The target was a ClpX-type ZB domain-containing protein from Pseudomonadota.

Target sequence: MSDEMKYVECCSHGKQQATFVCQHIIQTLRDGQPRGFWSAEPEPGDTRPDSWCSECEDKVTSTGGEWNDESEAFAGVTLLCGACYDRAKEINGLT

Starting nanobody: QVQLVETGGGLVQPGGSLRLSCTASGFTSQPYYDNWVRQAPGKGLEWLSRINTGGKGIKYADSVKGRFTISRDNAKNTLYLQMNSLQPDDTAVYFCARERRTFRGHNGEYISWGQGTQVTVSS

Computed backbone of the complex, before any changes:
């Protein structure tokens, strides 16, 4: 079993590897507002695991502690390029 | 880095009971599930049960449902497996394993394993 690299075309950074995130941490790149930053535990060689904001974490917790139809719909899971991910992590994780 | 250590294994007669413990030390800041997994002699790994950090989201493999109970005590950083009605084919090394929480459809990976504790069910 092997993971395929996923790429997206980022308007600011060109073609890059991408990762899955909630829609809300992307909004921080537009408005500068931190929303918290949660992620799956990184694996060796994977520095950009699945990530989501604090509201999404609250939604997961309030709906049973596992991702489900409701919490994933709330998250609106989408792909974000690695460079944008790094910037979103920096802003959203300011504490 | 988190370290997991299992205790409570031993020799028990068929129909008997054991309670396994798994004590975590070190740091895990990200969401996770804790699992029990076993490996019988000459066999592959068999997943048994999972619990989330809130003590909910409990799941069991069909092979142990109704006989085994997973629980946790967060104040002691300890995961438990109560095993009842043990039979010889429950003989195995039992491991606790911490699994990262990802979005659905993404394979979770175990981020840490204990060394295992031997359970032997024999008359």
């Amino acid at each position: 079993m092997s993971d395929e690299m996923k790429y997206v075309e980022c308007c600011s950074h060109g073609k890059q590897q991408a990762t899955f995130v909630c829609q809300h941490i992307i909004q921080t790149l537009r408005d500068g507002q931190p929303r918290g930053f949660w992620s799956a535990e990184p694996e060796p060689g994977d520095t950009r695991p699945d990530s989501w904001c604090s509201e999404c974490e609250d939604k997961v917790t309030s709906t049973g502690g596992e991702w489900n139809d409701e919490s994933e719909a709330f998250a609106g899971v989408t792909l974000l390029c690695g460079a944008c991910y790094d910037r979103a992590k920096e802003i959203n994780g300011l504490t | 880095q988190v370290q997991l250590v299992e205790t409570g294994g031993g020799l028990v007669q068929p129909g008997g009971s054991l309670r396994l413990s798994c004590t975590a030390s070190g740091f895990t800041s990200q969401p996770y599930y804790d699992n029990w997994v076993r490996q019988a002699p000459g066999k592959g790994l068999e997943w048994l049960s999972r619990i989330n950090t809130g003590g909910k989201g409990i799941k069991y493999a069909d092979s142990v449902k109704g006989r085994f109970t997973i629980s946790r005590d967060n104040a002691k950083n300890t995961l438990y497996l109560q095993m009842n009605s043990l039979q010889p084919d429950d003989t195995a090394v039992y491991f606790c394993a911490r699994e990262r929480r990802t979005f659905r459809g993404h394979n979770g990976e175990y981020i840490s394993w204990g060394q295992g504790t031997q359970v032997t069910v024999s008359s």

Every structure and binding outcome here was computed rather than measured.

## Phe103 to Met

We begin in the binder's CDR3, numbering sequentially along each chain, with Phe103 to Met. This edit left the incumbent, our starting design, the better predicted binder. Neither molecule could be placed reliably on the target, so contacts cannot tell us why.

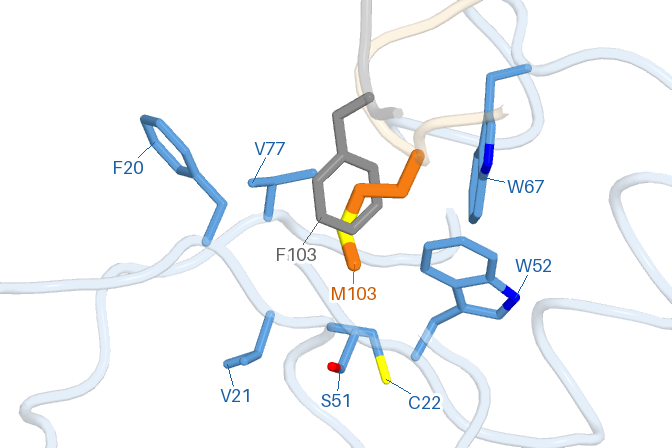
Phe103 to Met, with the old side chain gray, the new one orange, and target residues, including Phe20, Trp52 and Trp67, blue. Here and below, any dashes link polar atoms that lie close in one sampled model; the text counts only contacts that most of the models share.

## Arg104 to Tyr

For the Arg104 to Tyr variant, one step along CDR3, predicted affinity declined. A positive charge gave way to an aromatic ring, but with the binding geometry uncertain before and after, no particular contact could be blamed.

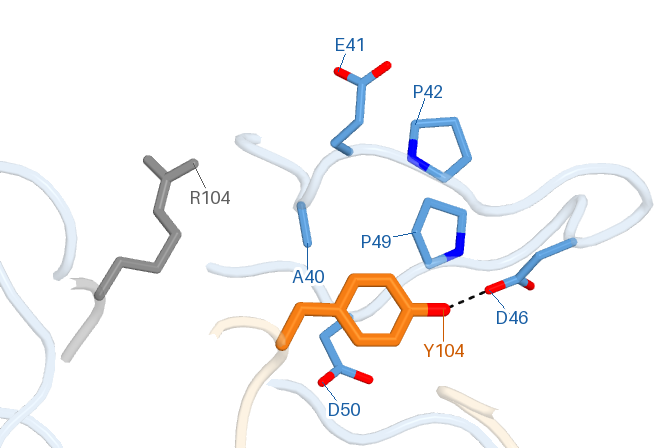
Arg104 to Tyr near target Glu41, Asp46 and Asp50, with the old binder laid onto the new pose.

## Phe103 to Ile

The binder bearing Phe103 to Ile underperformed the incumbent in the prediction. Again there was no dependable structure to read. Since methionine and isoleucine both fell short, hydrophobicity alone was perhaps not enough here.

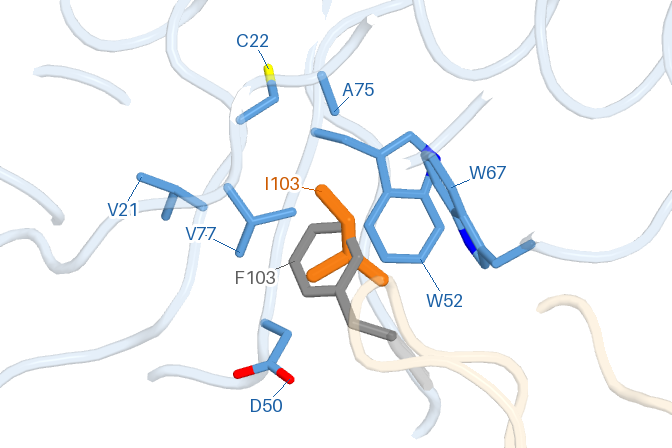
Phe103 to Ile among target Val21, Trp52, Trp67 and Val77.

## Gln30 to Arg

With Gln30 to Arg in CDR1, the incumbent was outperformed as a predicted binder, and the edit was carried forward. Now we had a credible complex to look at. Arg30 hydrogen-bonded to the backbone of target Ala40, lay against Glu41 and Pro42, and formed a salt bridge with Glu41. A long, positive side chain plausibly suited this acidic loop better than neutral glutamine.

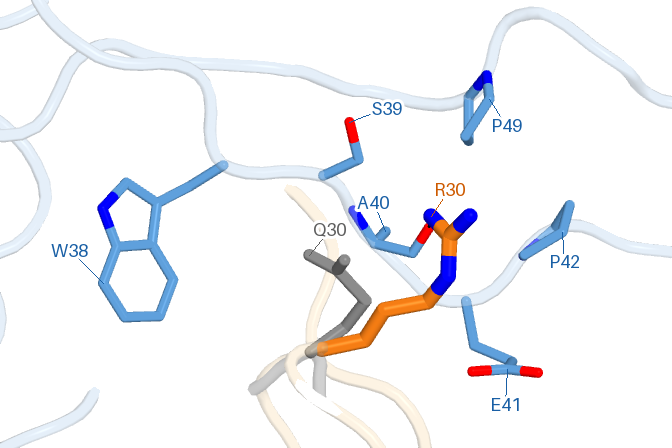
Gln30 to Arg beside target Ala40, Glu41 and Pro42.

## His106 to Asn

For the His106 to Asn variant in CDR3, predicted affinity fell sharply. The histidine had rested against target Phe20 and Asp50 and hydrogen-bonded to Asp50, whereas the variant had no reliable placement. Asparagine can also form hydrogen bonds, so the ring's shape and reach probably mattered.

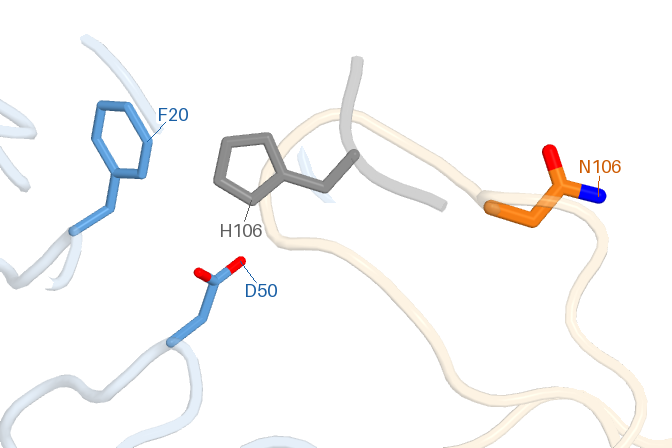
His106 to Asn near target Phe20 and Asp50, with the variant laid onto the earlier pose.

## Phe103 to Tyr

The binder bearing Phe103 to Tyr was predicted to fall far short of the incumbent. Phe103 had nestled among target Phe20, Val21, Asp50, Trp52, Trp67 and Val77, its backbone hydrogen-bonded to Asp50. With just a hydroxyl added, the complex became uncertain. This largely hydrophobic pocket may have offered that group neither room nor a partner.

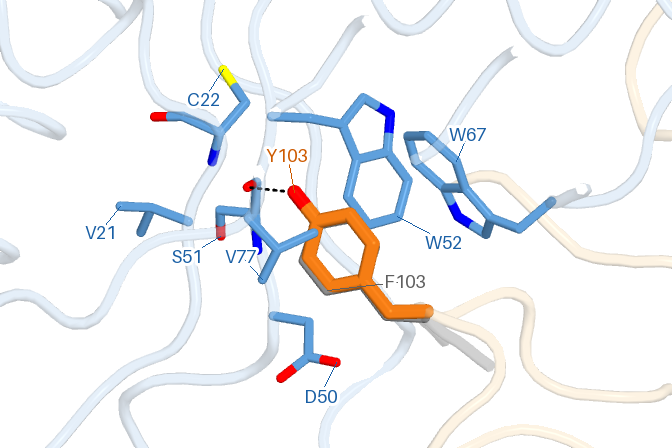
Phe103 to Tyr among target Val21, Asp50, Trp52 and Trp67.

## Thr102 to Phe

Changing Thr102 to Phe in CDR3 left the incumbent the better predicted binder by far. Threonine had only grazed target Ala40, Asp50 and Trp67, yet the variant lacked a convincing binding mode. Light contact need not mean spare room, and the ring may have crowded the loop beside the binder's Phe103.

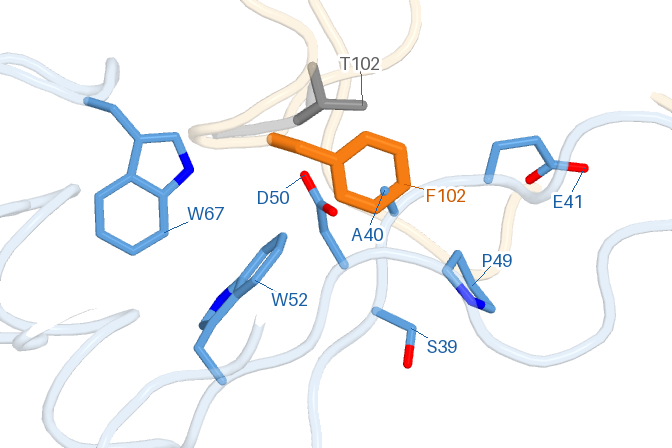
Thr102 to Phe near target Ala40, Asp50 and Trp67, overlaid on the earlier pose.

## Gly54 to Leu

For the Gly54 to Leu variant in CDR2, predicted affinity improved greatly, and Leu54 joined Arg30 in the incumbent. Glycine had made no lasting contact, while leucine settled against target Gly64 and Gly65. Glycines leave the backbone accessible, and covering that surface apparently outweighed the loss of a salt bridge between binder Lys59 and target Glu66.

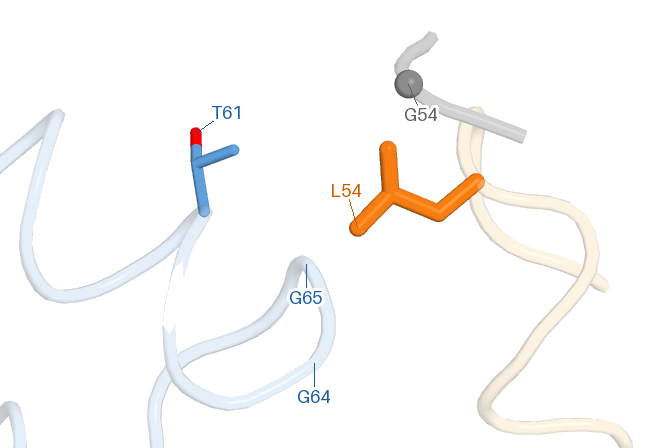
Gly54 to Leu beside target Thr61, Gly64 and Gly65.

## Thr53 to Tyr

The binder bearing Thr53 to Tyr, next door in CDR2, heavily underperformed the incumbent in the prediction. Threonine had no stable target partner, and tyrosine gained a hydrogen bond to Glu57 on a target helix. But binder Leu54 came off target Gly64 and Gly65, binder Asn52 shifted its hydrogen bond from the Gly64 backbone to that of Gly65, and binder Gly57 made a backbone bond to Gly64. The rearrangement seems to have cost more than the new bonds repaid.

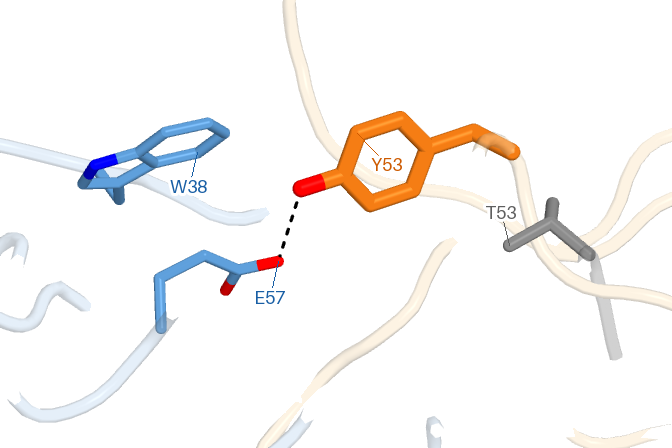
Thr53 to Tyr with target Trp38 and Glu57.

## Arg104 to His

After Arg104 to His, the incumbent remained the better predicted binder. Arginine had lain along target Trp67, Asn68 and Glu72, forming salt bridges with Asp69 and Glu72. Histidine kept only the packing and backbone hydrogen bond with Glu72, and binder Arg30 also lost its bridge to target Glu41. A shorter, mostly neutral side chain presumably served this acidic patch less well.

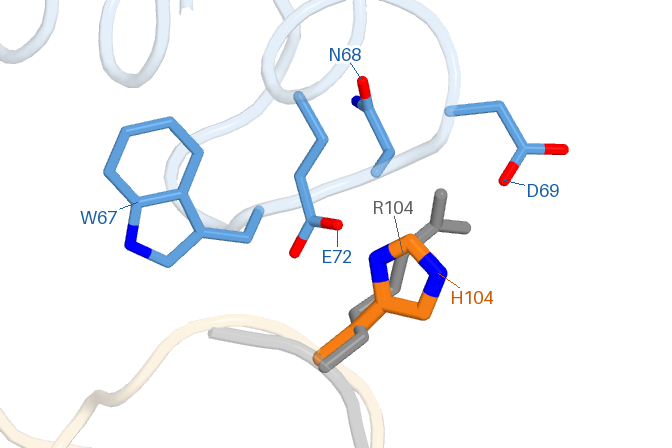
Arg104 to His beside target Trp67, Asn68, Asp69 and Glu72.

## Arg101 to Gln

For the Arg101 to Gln variant in CDR3, computed affinity dropped steeply. A salt bridge to target Glu57 and packing on Trp67 were exchanged for a hydrogen bond to the Gly65 backbone. Binder Thr102 and Arg104 gained contacts, but Leu54 left target Gly64, and Phe103 lost its backbone bond to target Asp50. Arginine's charge and length may have helped seat both loops.

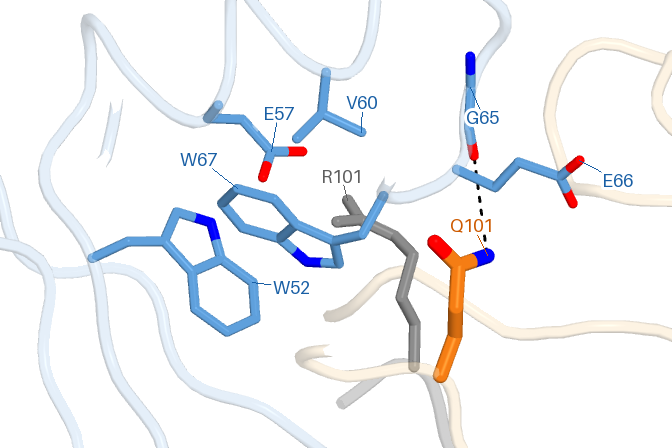
Arg101 to Gln near target Glu57, Gly65 and Trp67.

## Arg104 to Leu and His106 to Tyr

The binder bearing both Arg104 to Leu and His106 to Tyr was predicted to bind far more weakly than the incumbent, and could not be positioned with confidence. Gone were the charge that had paired with target Asp69 and Glu72 and the histidine that had bonded to Asp50. This variant alone cannot divide the blame.

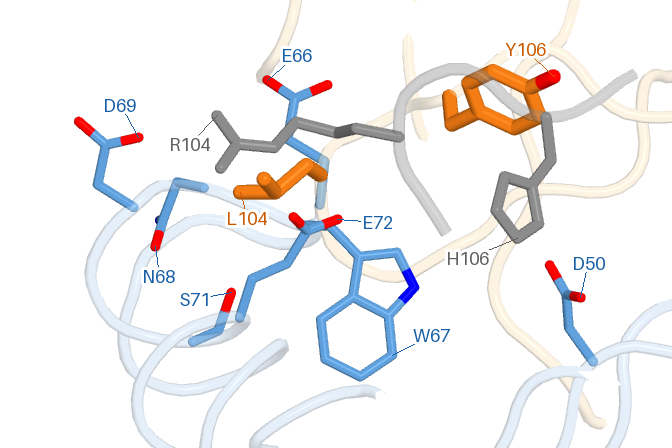
Arg104 to Leu and His106 to Tyr near target Asp50, Asp69 and Glu72, overlaid on the earlier pose.

## Ser29 to Ile and Ile111 to Ser

With Ser29 to Ile in CDR1 and Ile111 to Ser in CDR3, the incumbent was overtaken in predicted binding, and both edits were kept. Position 29 only brushed target Trp38, before and after. At 111, packing against target Glu41 became a hydrogen bond, a natural match for a carboxylate.

Elsewhere, binder Asn52 gained a hydrogen bond to target Glu66. Binder Arg30 lost its bridge to target Glu41 and its contact with Pro42, and binder Arg100 lost its bridge to target Glu43. Because the edits came together, neither can take the credit.

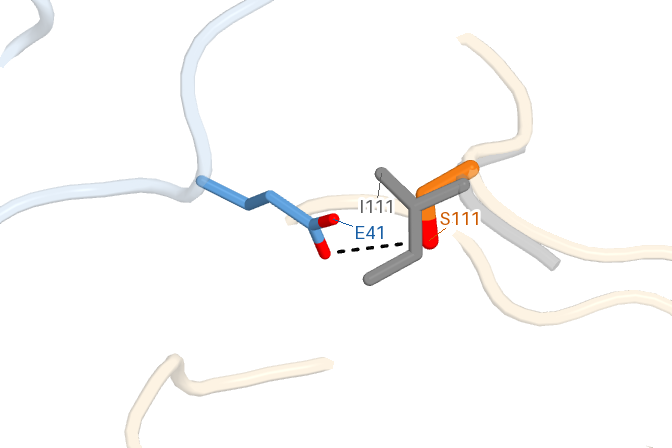
Ile111 to Ser beside target Glu41.

## His106 to Tyr

For the variant with His106 to Tyr alone, predicted affinity declined. Tyrosine gave up histidine's contacts with target Phe20 and Asp50 and found no steady replacement. Binder Arg104 also lost its hold on target Trp67 and Asn68, and new contacts from binder Arg30 and Arg50 did not compensate. Taken with the asparagine result, this suggests a site particular about both size and hydrogen-bond geometry.

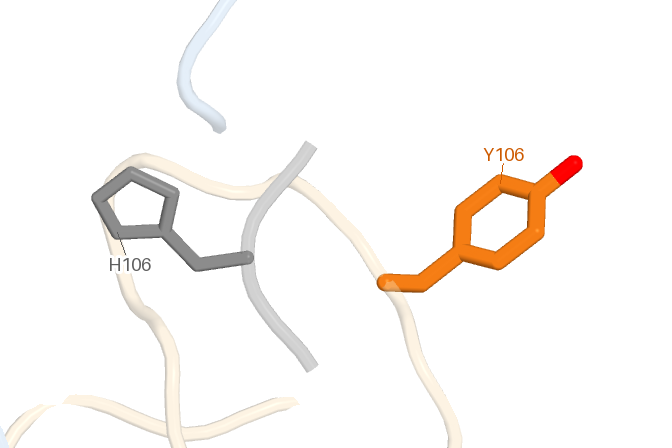
His106 to Tyr, with the old binder laid onto the new pose and no target residue near enough to draw.

## Arg101 to Phe and Phe103 to His

The binder bearing Arg101 to Phe and Phe103 to His trailed far behind the incumbent in predicted binding, with no trustworthy complex. One edit removed the charge facing target Glu57, and the other put a smaller, polar ring where phenylalanine had met target Phe20, Trp52 and Trp67. Either or both could have been responsible.

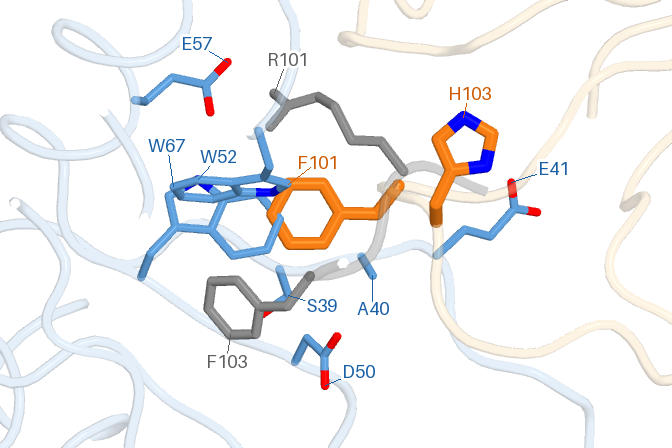
Arg101 to Phe and Phe103 to His near target Trp52, Glu57 and Trp67, overlaid on the earlier pose.

## Leu54 to Asn and Lys56 to Gly

Pairing Leu54 to Asn with Lys56 to Gly in CDR2 left the incumbent ahead in predicted binding. Leucine by then covered target Thr61, Gly64 and Gly65, whereas asparagine offered a hydrogen bond to the Gly64 backbone. Position 56 lost its faint contact with Gly64. Target Glu66 gained salt bridges to binder Arg50 and Lys59 but lost its hydrogen bond to binder Asn52. Reduced packing is a plausible cause, though a more flexible loop could also have contributed.

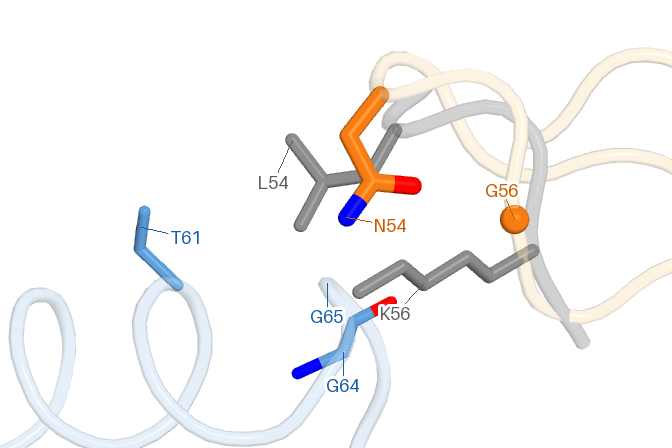
Leu54 to Asn and Lys56 to Gly beside target Thr61, Gly64 and Gly65.

## Phe103 to Lys

For the Phe103 to Lys variant, modelled affinity fell a long way, and the binder's placement became uncertain. The target pocket lined by Phe20, Val21, Trp52, Trp67 and Val77 had held a flat, nonpolar ring. Lysine lacks that shape, and burying its charge would probably be costly.

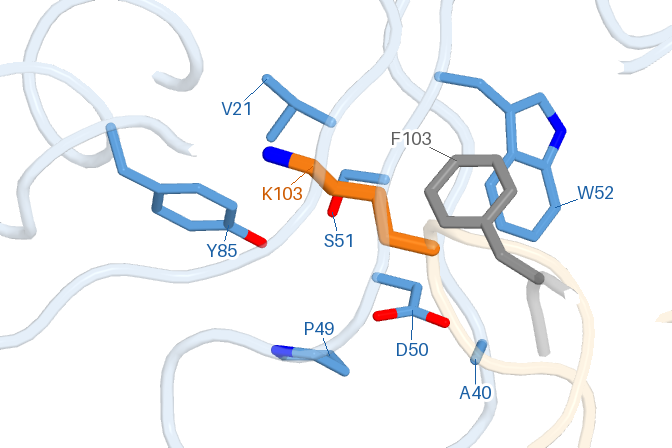
Phe103 to Lys near target Val21, Asp50 and Trp52, overlaid on the earlier pose.

## Tyr33 to His and Glu109 to His

The binder bearing Tyr33 to His in CDR1 and Glu109 to His in CDR3 underperformed the incumbent in the prediction. Position 33 still leaned on target Glu66, while His109 replaced a like-charge approach to target Glu43 with a hydrogen bond. Binder Arg50 and Arg100 gained salt bridges to target Glu66 and Glu43 respectively, although binder Asn52 lost its bond to Glu66. Much of that looks favorable, so the contacts do not readily explain the decline.

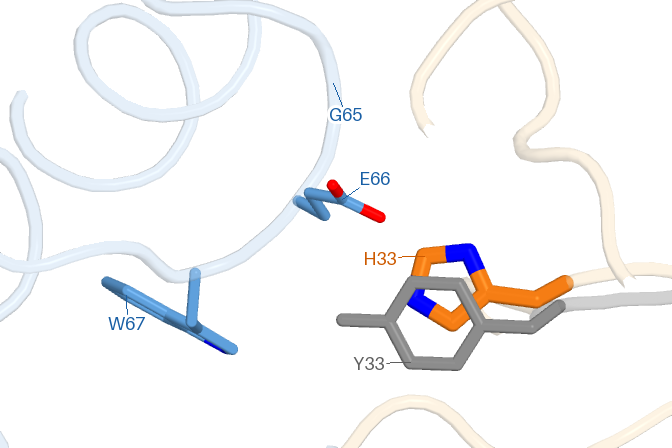
Tyr33 to His beside target Gly65, Glu66 and Trp67.

## What the predictions favored

The best design of the series carried Ser29 to Ile, Gln30 to Arg, Gly54 to Leu and Ile111 to Ser. It had a confidently modelled interface and was predicted to bind far better than the start.

Final sequence: QVQLVETGGGLVQPGGSLRLSCTASGFTIRPYYDNWVRQAPGKGLEWLSRINTLGKGIKYADSVKGRFTISRDNAKNTLYLQMNSLQPDDTAVYFCARERRTFRGHNGEYSSWGQGTQVTVSS

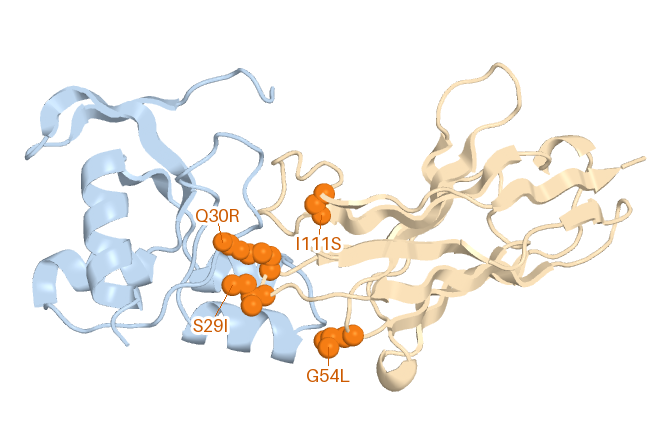
The whole final complex, with the target pale blue, the binder pale orange, and side chains that differ from the start as orange spheres.

So what did this target want? The predictions favored a CDR3 with phenylalanine at 103, filling the target's hydrophobic pocket around Phe20, Trp52 and Trp67. Around it they favored long, positive side chains, with binder Arg101 facing target Glu57 and binder Arg104 facing target Asp69 and Glu72. At 106 they preferred histidine, against target Phe20 and Asp50.

Beyond CDR3, they favored arginine at 30 along the target's Ala40 and Glu41, and leucine at 54 over its Gly64 and Gly65. Serine at 111 and isoleucine at 29 were supported only as a pair.

The predictions argued against replacing Phe103 or His106, even with similar residues, against removing the charges at 101 and 104, and against large aromatic rings at 53 or 102. They also gave no reason to chase an extra hydrogen bond or salt bridge at the expense of existing packing.